# Side-chain recognition in a miniprotein binder for a DUF4145 protein

The target is a DUF4145 domain-containing protein from Sphingomonadales.

Target sequence: MEDPALFNGIVYGLSRCPQCGVAKPLISAVVKPAKHFADSFYTYWQFTAECSKCRRHTLFYGHTDGSDPEAENVKISETYPELPTVAEDLPERAKRFLQQAFESKHAPDGVVMLAASAIDAMLKDKGYKEGALYSRIEKAAVDGTLTEQMRDWAHEIRLNANEPRHADDDFDGYSSAEATQVIEFANALGEYLFVLPARVLKWKSKTTADEL

Starting binder sequence: NDDDLDDLLDNISFFDLMEVLAEYYKENGGDPDDDDYREMAKAYLKRFDLGFDPDDDEIVEKIEKRFKALEKHLLDFFGDPESLQNYFADLLQ

Structure prediction before any mutation:
């Protein structure tokens, strides 16, 4: 998340609406921010703001320093619902595809395509570079890199990336809910393959150092 | 036969077609003509060893249609050829 802020009633620096996912949304505060509390350094504010596209409200928390008693320039620190983030431990290509998928929820068919691309990039990073994606998934499962359930998930996403075979324009497309589910599966796979192992390695390195 | 062709069409992975199309774009910059789609269809059949004759015109024509549909879908989604080329470059790394 870039440095989002409320300035004169408009939210800036938010890449997409937390509710509908539209890119570069116009989000306007519904009322003036309400003071939540203050400490020695900051006054903390809360407010809701409406997306011009979906008309839903997002809850924001933020702060000002002592020079802004009217909360005209609130630096935003929390957003509800939260914007999902792409884990830093993912391979760079998988990270880019998955970020594009999160930013494209308004176009569900493209999201499925990007999620499949992220999974493929994850498998290539693990050394599965030969053959079709089907074969890469199968090899990874045989090797124990994927569990049987993760194999099934990966195939579901691979097959869900299929458009109508004959392209007759009668394809109904994916719903936003189906696209969200596909993103969540791809993200879970990245957690399993990259994020969890990285956390285990950090834990082992700390434990070994403590024993010495 | 017709059952084998139906099995092929049912199991064509959109993603595998993307890899072949991406390789074309990497080497040629886009704008395939009918001969290019035909060659992509033959390359697809050879690359994935699907048990079909890459010189069988009926099968090749059906795969050509899939490439055309895929390309149209991708251009519609990305909105411009440069964005599609960037996506393909990332895909092939």
């Amino acid at each position: 998340m870039e440095d989002p802020a409320l300035f004169n009633g408009i939210v800036y620096g938010l890449s997409r609406c937390p509710q509908c996912g539209v890119a570069k949304p116009l989000i306007s505060a519904v009322v003036k921010p309400a003071k939540h509390f203050a400490d020695s350094f900051y006054t903390y504010w809360q407010f809701t703001a409406e997306c011009s596209k979906c008309r839903r409200h997002t809850l924001f928390y933020g702060h000002t320093d002592g020079s802004d008693p009217e909360a005209e320039n609130v630096k935003i620190s929390e957003t509800y619902p939260e914007l999902p983030t792409v884990a830093e431990d993912l391979p760079e290509r998988a990270k880019r595809f998955l970020q594009q998928a999160f930013e494209s929820k308004h176009a569900p068919d493209g999201v499925v395509m990007l999620a499949a691309s992220a999974i493929d990039a994850m498998l290539k990073d693990k050394g599965y570079k030969e053959g079709a994606l089907y074969s890469r998934i199968e090899k990874a499962a045989v090797d124990g890199t994927l569990t049987e359930q993760m194999r099934d998930w990966a195939h579901e996403i691979r097959l869900n990336a299929n458009e109508p075979r004959h392209a007759d324009d009668d394809f109904d497309g994916y719903s936003s809910a189906e696209a969200t589910q596909v993103i969540e599966f791809a993200n879970a796979l990245g957690e399993y393959l990259f994020v969890l192992p990285a956390r285990v390695l950090k834990w082992k390195s700390k434990t070994t150092a403590d024993e010495l | 036969n017709d059952d084998d062709l139906d099995d092929l069409l049912d199991n064509i992975s959109f993603f595998d077609l993307m890899e072949v199309l991406a390789e074309y774009y990497k080497e040629n910059g886009g704008d395939p003509d009918d001969d290019d789609y035909r060659e992509m269809a033959k390359a697809y059949l050879k690359r994935f060893d699907l048990g079909f004759d890459p010189d069988d015109d009926e099968i090749v024509e059906k795969i050509e249609k899939r490439f055309k549909a895929l390309e149209k879908h991708l251009l519609d989604f990305f909105g411009d050829p440069e964005s599609l080329q960037n996506y393909f470059a990332d895909l092939l790394q």

All structures and binding effects described here are computed predictions; none has been measured.

## 1. D16→F and D90→E

The starting design is the first baseline. Its D16, in helix 2, rests against target A132, while D90, in helix 5, forms a salt bridge with target R96 and lies against F97. Together, D16→F and D90→E yield a binder predicted to grip far less firmly.

The variant cannot be placed reliably on the target. Glutamate preserves the charge at 90, so the bulky, uncharged ring at 16 is the more drastic change, but neither substitution is isolated.

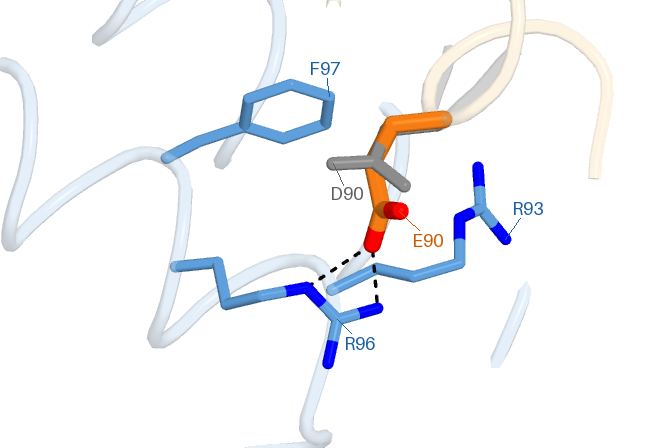
D90→E beside target R93, R96 and F97, with the old side chain gray, the new one orange and target residues blue. Only one of the repeated predictions is pictured each time, with dashes for its possible hydrogen bonds; the text counts only contacts that most of the models share.

## 2. F77→L and D90→I

Binder F77, in helix 4, covers target S104, A107, G110, M113 and L114, and D90 pairs with target R96. Carrying F77→L and D90→I, the binder is severely impaired in predicted binding.

No dependable pose emerges. Small residues such as alanine and glycine leave room for a broad ring that leucine may not fill, and isoleucine cannot form a salt bridge.

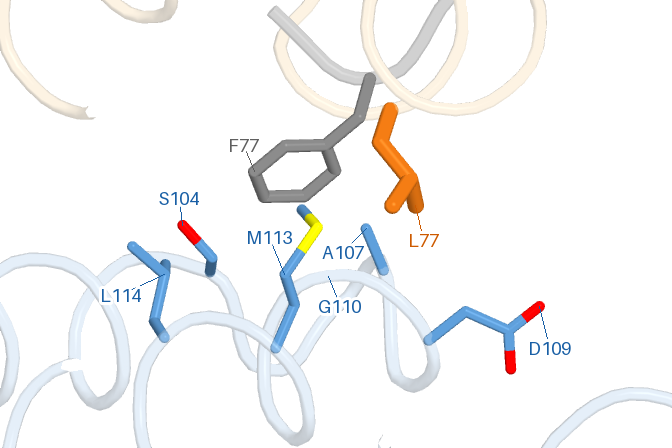
F77→L laid onto the baseline pose, with target S104, A107, G110, M113 and L114.

## 3. F14→T and Y87→I

In helix 2, binder F14 lies along target A161, N162 and E163 and makes a backbone hydrogen bond to N162. In helix 5, Y87 meets target F97 and L114 and hydrogen-bonds to S117. With F14→T and Y87→I, modelled binding drops steeply.

The bound arrangement is uncertain. Two nonpolar contacts shrink at once and the tyrosine hydroxyl disappears; any of these losses could matter.

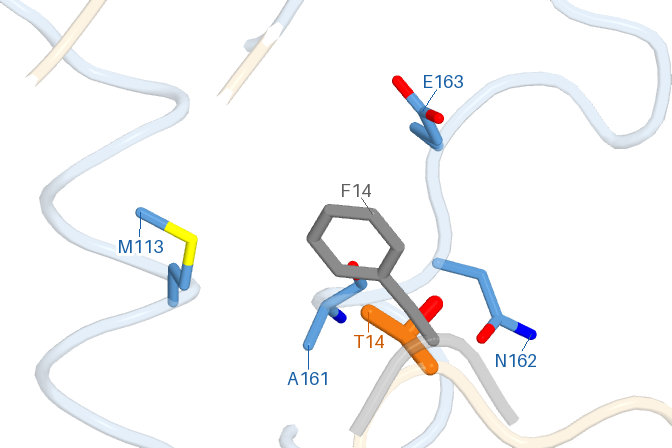
F14→T superimposed on the baseline pose, near target A161, N162 and E163.

## 4. F14→V and D90→R

Binder F14 adjoins the target loop at A161 to E163, and D90 offsets the charge of target R96. Prediction places F14→V with D90→R far below the baseline.

There is no trustworthy complex to inspect. Arginine at 90 would face another positive charge, a plausible penalty that cannot be separated from the effect of valine.

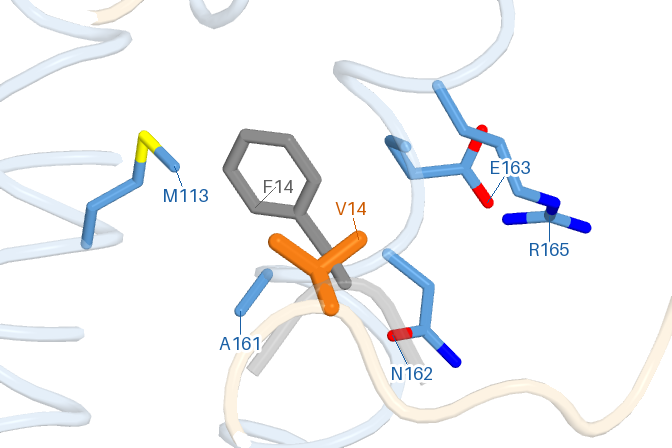
F14→V near target M113, A161, N162 and E163.

## 5. E19→A and D90→E

Binder E19, in helix 2, forms salt bridges with target K124 and R136, although it also lies near the like-charged D120. D90 bridges to target R96. For the variant with E19→A and D90→E, predicted affinity is lower than the baseline's.

A19 makes no lasting contact, whereas E90 keeps the bridge and the F97 contact and adds a backbone hydrogen bond to target R93. Binder F14 and M18 lose touch with target E163 and M113, respectively. The missing salt bridges at 19 are a likely cost, apparently outweighing any relief from repulsion.

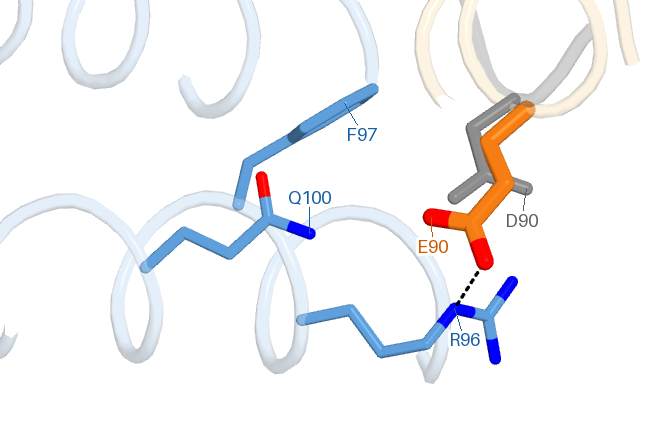
D90→E with target R96, F97 and Q100.

## 6. I12→L and N28→Q

Binder I12, in the loop before helix 2, makes a backbone hydrogen bond to target N162. N28, in helix 2, has no persistent target contact. I12→L and N28→Q yield a binder expected to grip about as firmly as the baseline.

L12 only grazes target N162, Q28 stays clear of the target, and binder F14 loses target E163. These conservative exchanges seem to disturb little that matters, and neither is retained.

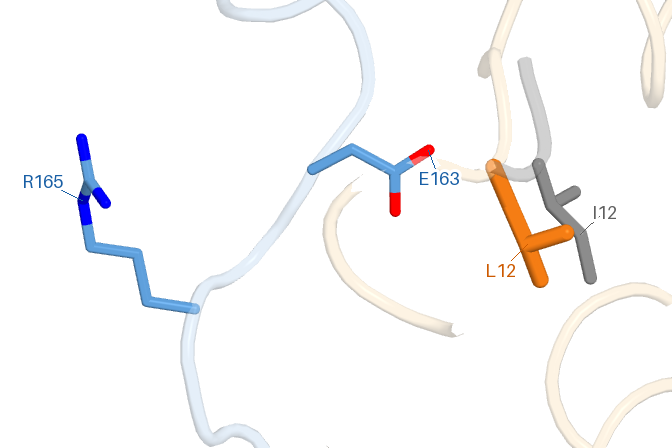
I12→L near target E163 and R165.

## 7. I12→S and D90→Y

Binder I12 reaches target N162 through a backbone hydrogen bond, while D90 engages target R96 and F97. Carrying I12→S and D90→Y, the binder is greatly weakened in computed binding.

Its position on the target is unresolved. Tyrosine gives up the charge that complements target R96, and serine may loosen the binder's loop.

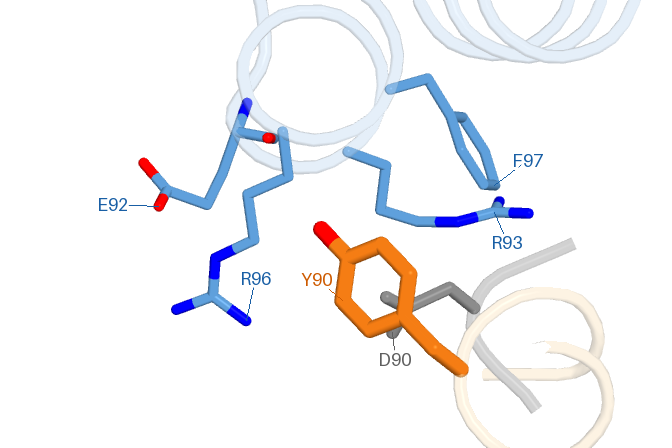
D90→Y among target E92, R93, R96 and F97.

## 8. D16→L and A69→K

Binder D16 touches target A132, and A69, in helix 4, touches target A167. When D16→L and A69→K are introduced, modelled binding falls sharply.

No convincing pose is found. Lysine may crowd a close approach to the target's loop. As in step 1, a hydrophobic residue at 16 accompanies a large loss, though a second substitution clouds both cases.

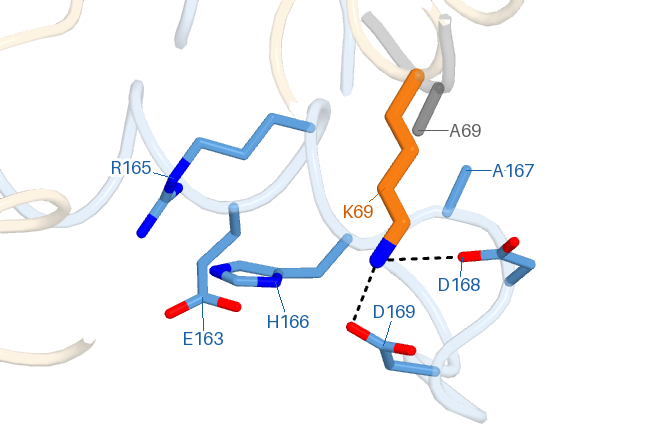
A69→K beside the target stretch from R165 to D169.

## 9. F14→M and L91→Y

Binder F14 contacts target A161 to E163. L91, in helix 5, leans on target F97 and makes a backbone hydrogen bond to K124. The calculation ranks F14→M with L91→Y below the baseline.

The pose is too uncertain for contacts to explain the decline. Methionine trades a rigid ring for a flexible chain, while tyrosine demands more room than leucine.

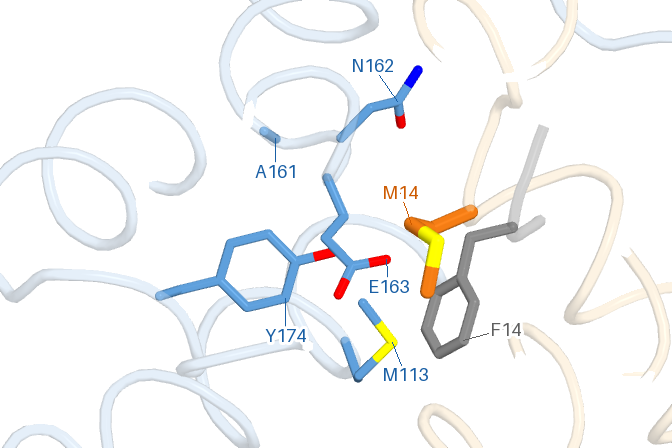
F14→M with target M113, A161, N162, E163 and Y174.

## 10. M18→W and F77→S

Binder M18, in helix 2, and F77 both contact target M113, with F77 also covering the neighboring patch around G110. The variant bearing M18→W and F77→S has much lower predicted affinity.

The complex is poorly defined. Serine would leave much of that patch uncovered, and tryptophan may be too large beside target M113.

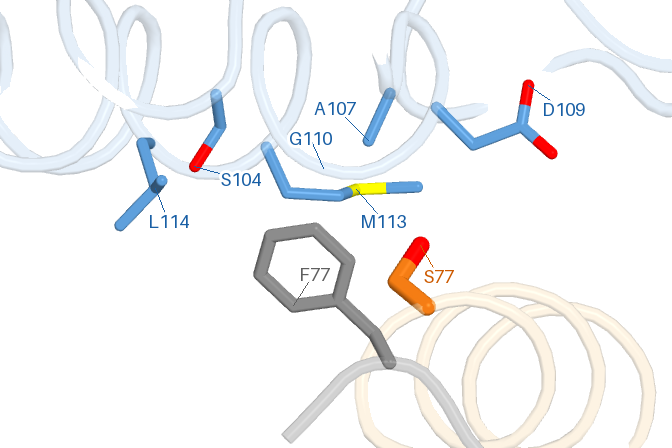
F77→S with target S104, A107, G110, M113 and L114.

## 11. S13→W and H73→I

Binder S13, in the loop before helix 2, just brushes target R158 and N162. H73, in helix 4, makes similarly faint contact with target D109, M113 and E163. S13→W and H73→I yield a binder predicted to grip more firmly than the baseline.

W13 settles against target L133 and R158, and I73 against D109 and F171. Binder F48 gains target G131 and L91 gains S117, while F14 leaves E163. Turning two marginal polar contacts into hydrophobic packing probably explains the gain, although their shares are unknown. Both substitutions enter the baseline.

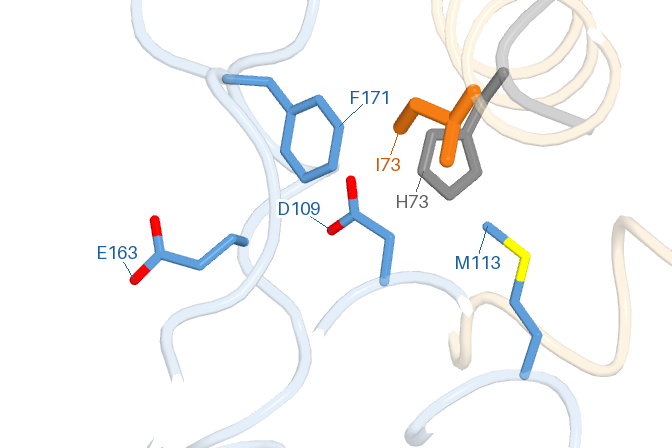
H73→I with target D109, M113, E163 and F171.

## 12. F77→N and Q93→E

In the new baseline, binder F77 spans target S104, A107, G110 and L114, and the terminal Q93 rests on target R93. Carrying F77→N and Q93→E, the binder is impaired in predicted binding.

N77 reaches only target G110. E93 still lies against target R93 but forms no salt bridge. Lost coverage at 77 is the likelier cause, consistent with the leucine and serine variants.

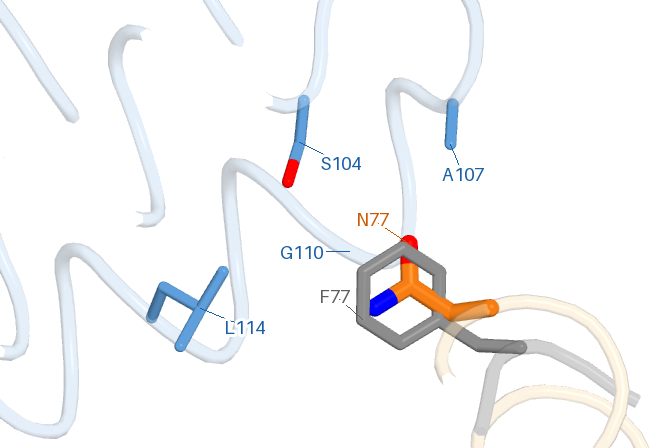
F77→N with target S104, A107, G110 and L114.

## 13. F14→I and F48→Y

Binder F14 now sits against target F171 and Y174, while F48, in helix 3, covers target G131 and A132. With F14→I and F48→Y, modelled binding rises markedly.

I14 keeps the F171 contact, and Y48 keeps both of its predecessor's. Two hydrogen bonds form between the main chains, joining binder I14 to target L159 and binder I12 to target A161, the latter replacing a bond to N162. Binder W13 leaves target R158 and gains Y134 and H155, while L91 loses target S117.

A compact side chain at 14 may let the backbones meet. Yet threonine, valine and methionine all appeared in poorer variants, with different partners and without W13 or I73, so size alone is no rule, and Y48 may contribute. This pair joins the baseline.

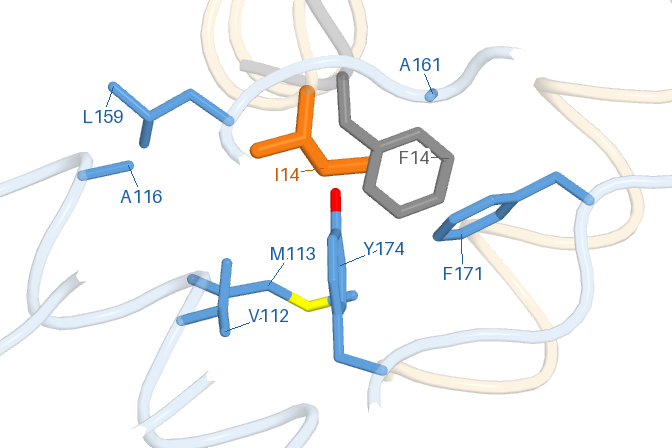
F14→I with target M113, L159, A161, F171 and Y174.

## 14. A69→S and L91→I

Binder A69 now touches target F171, and L91 makes a backbone hydrogen bond to target R93. Prediction puts A69→S with L91→I below the baseline.

S69 has no stable contact, while I91 keeps the bond and adds target F97. Farther away, binder I12 exchanges its main-chain bond with target A161 for one to N162, and W13 trades target H155 and L159 for R158. Serine may suit the aromatic F171 less well than alanine does, unsettling the target's loop.

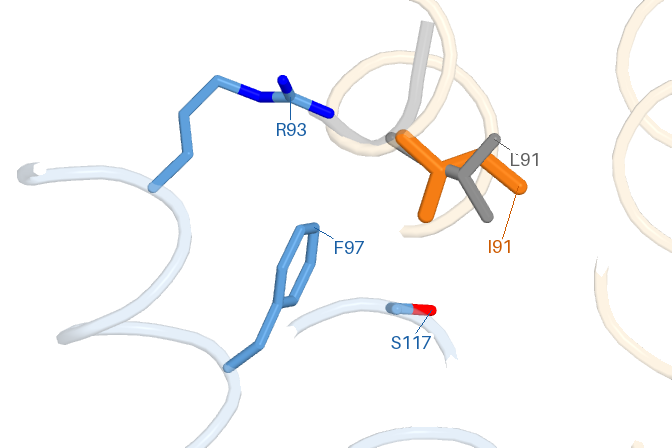
L91→I with target R93, F97 and S117.

## 15. D10→N and M18→N

Binder D10, in helix 1, hydrogen-bonds to target N162, and M18 lies against target M113. In the variant with D10→N and M18→N, expected affinity is greatly reduced.

N10 makes backbone hydrogen bonds to target R158 and N162, but N18 only skims M113 and S117. Binder I14 gains target Y174, I12 loses its bond to A161, and W13 loses I137 and H155. A short polar amide is probably a poor partner for target M113, though the change at 10 could also displace the binder's loop.

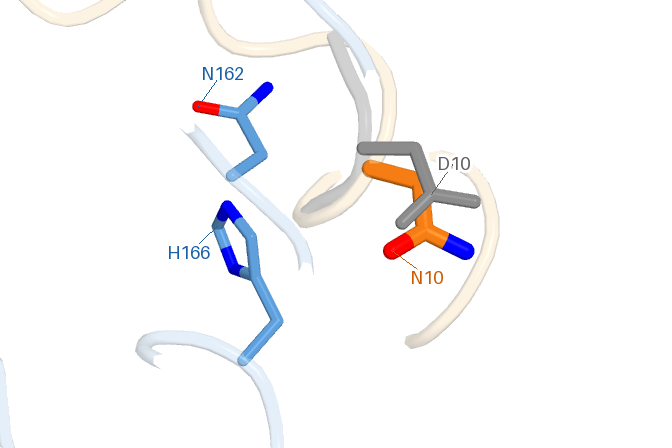
D10→N near target N162 and H166.

## 16. F15→M and Y87→F

Binder F15, in helix 2, lies across target A116, S117 and D120. Y87 contacts target F97 and L114 and hydrogen-bonds to both S117 and the backbone of M113. F15→M and Y87→F yield a binder predicted to grip much less firmly.

M15 touches the same three residues. F87 preserves the packing but, lacking a hydroxyl, loses both hydrogen bonds. Binder I12 again shifts from target A161 to N162, and W13 trades Y134 and H155 for R158. The missing hydroxyl is a plausible cause, also fitting isoleucine in step 3, although methionine may fill its site less well.

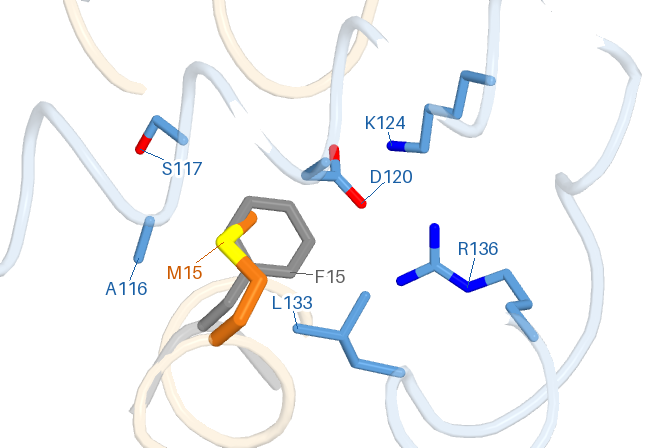
F15→M with target A116, S117, D120 and L133.

## What the target asks of a binder

The best design is that of step 13. It carries S13→W, F14→I, F48→Y and H73→I and is predicted to bind far better than the starting design.

Final binder sequence: NDDDLDDLLDNIWIFDLMEVLAEYYKENGGDPDDDDYREMAKAYLKRYDLGFDPDDDEIVEKIEKRFKALEKILLDFFGDPESLQNYFADLLQ

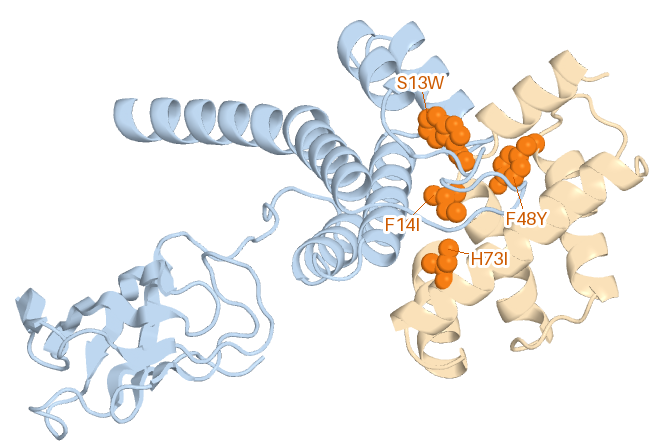
The final complex, with the target pale blue, the binder pale orange and side chains that differ from the start as orange spheres.

Because substitutions come in pairs, individual preferences remain inferences. The predictions favor a large aromatic residue at binder position 13, against target L133, Y134, I137, H155, L159 and N160, together with main-chain bonds from 12 and 14 to target A161 and L159. Isoleucine at 14 and tyrosine at 48 accompany this arrangement.

Around target M113 and F171, they favor nonpolar side chains: binder M18, A69, L70, I73 and L74. They also favor rings at 15, over target A116 and S117, and at 77, over A107 and G110. Tyrosine at 87 supplies both packing and hydrogen bonds, while acids at 19 and 90 complement target K124 and R96.

The predictions argue against shrinking F77, removing the hydroxyl of Y87, discarding those acids, making 16 hydrophobic, or placing polar residues at 18 and 69.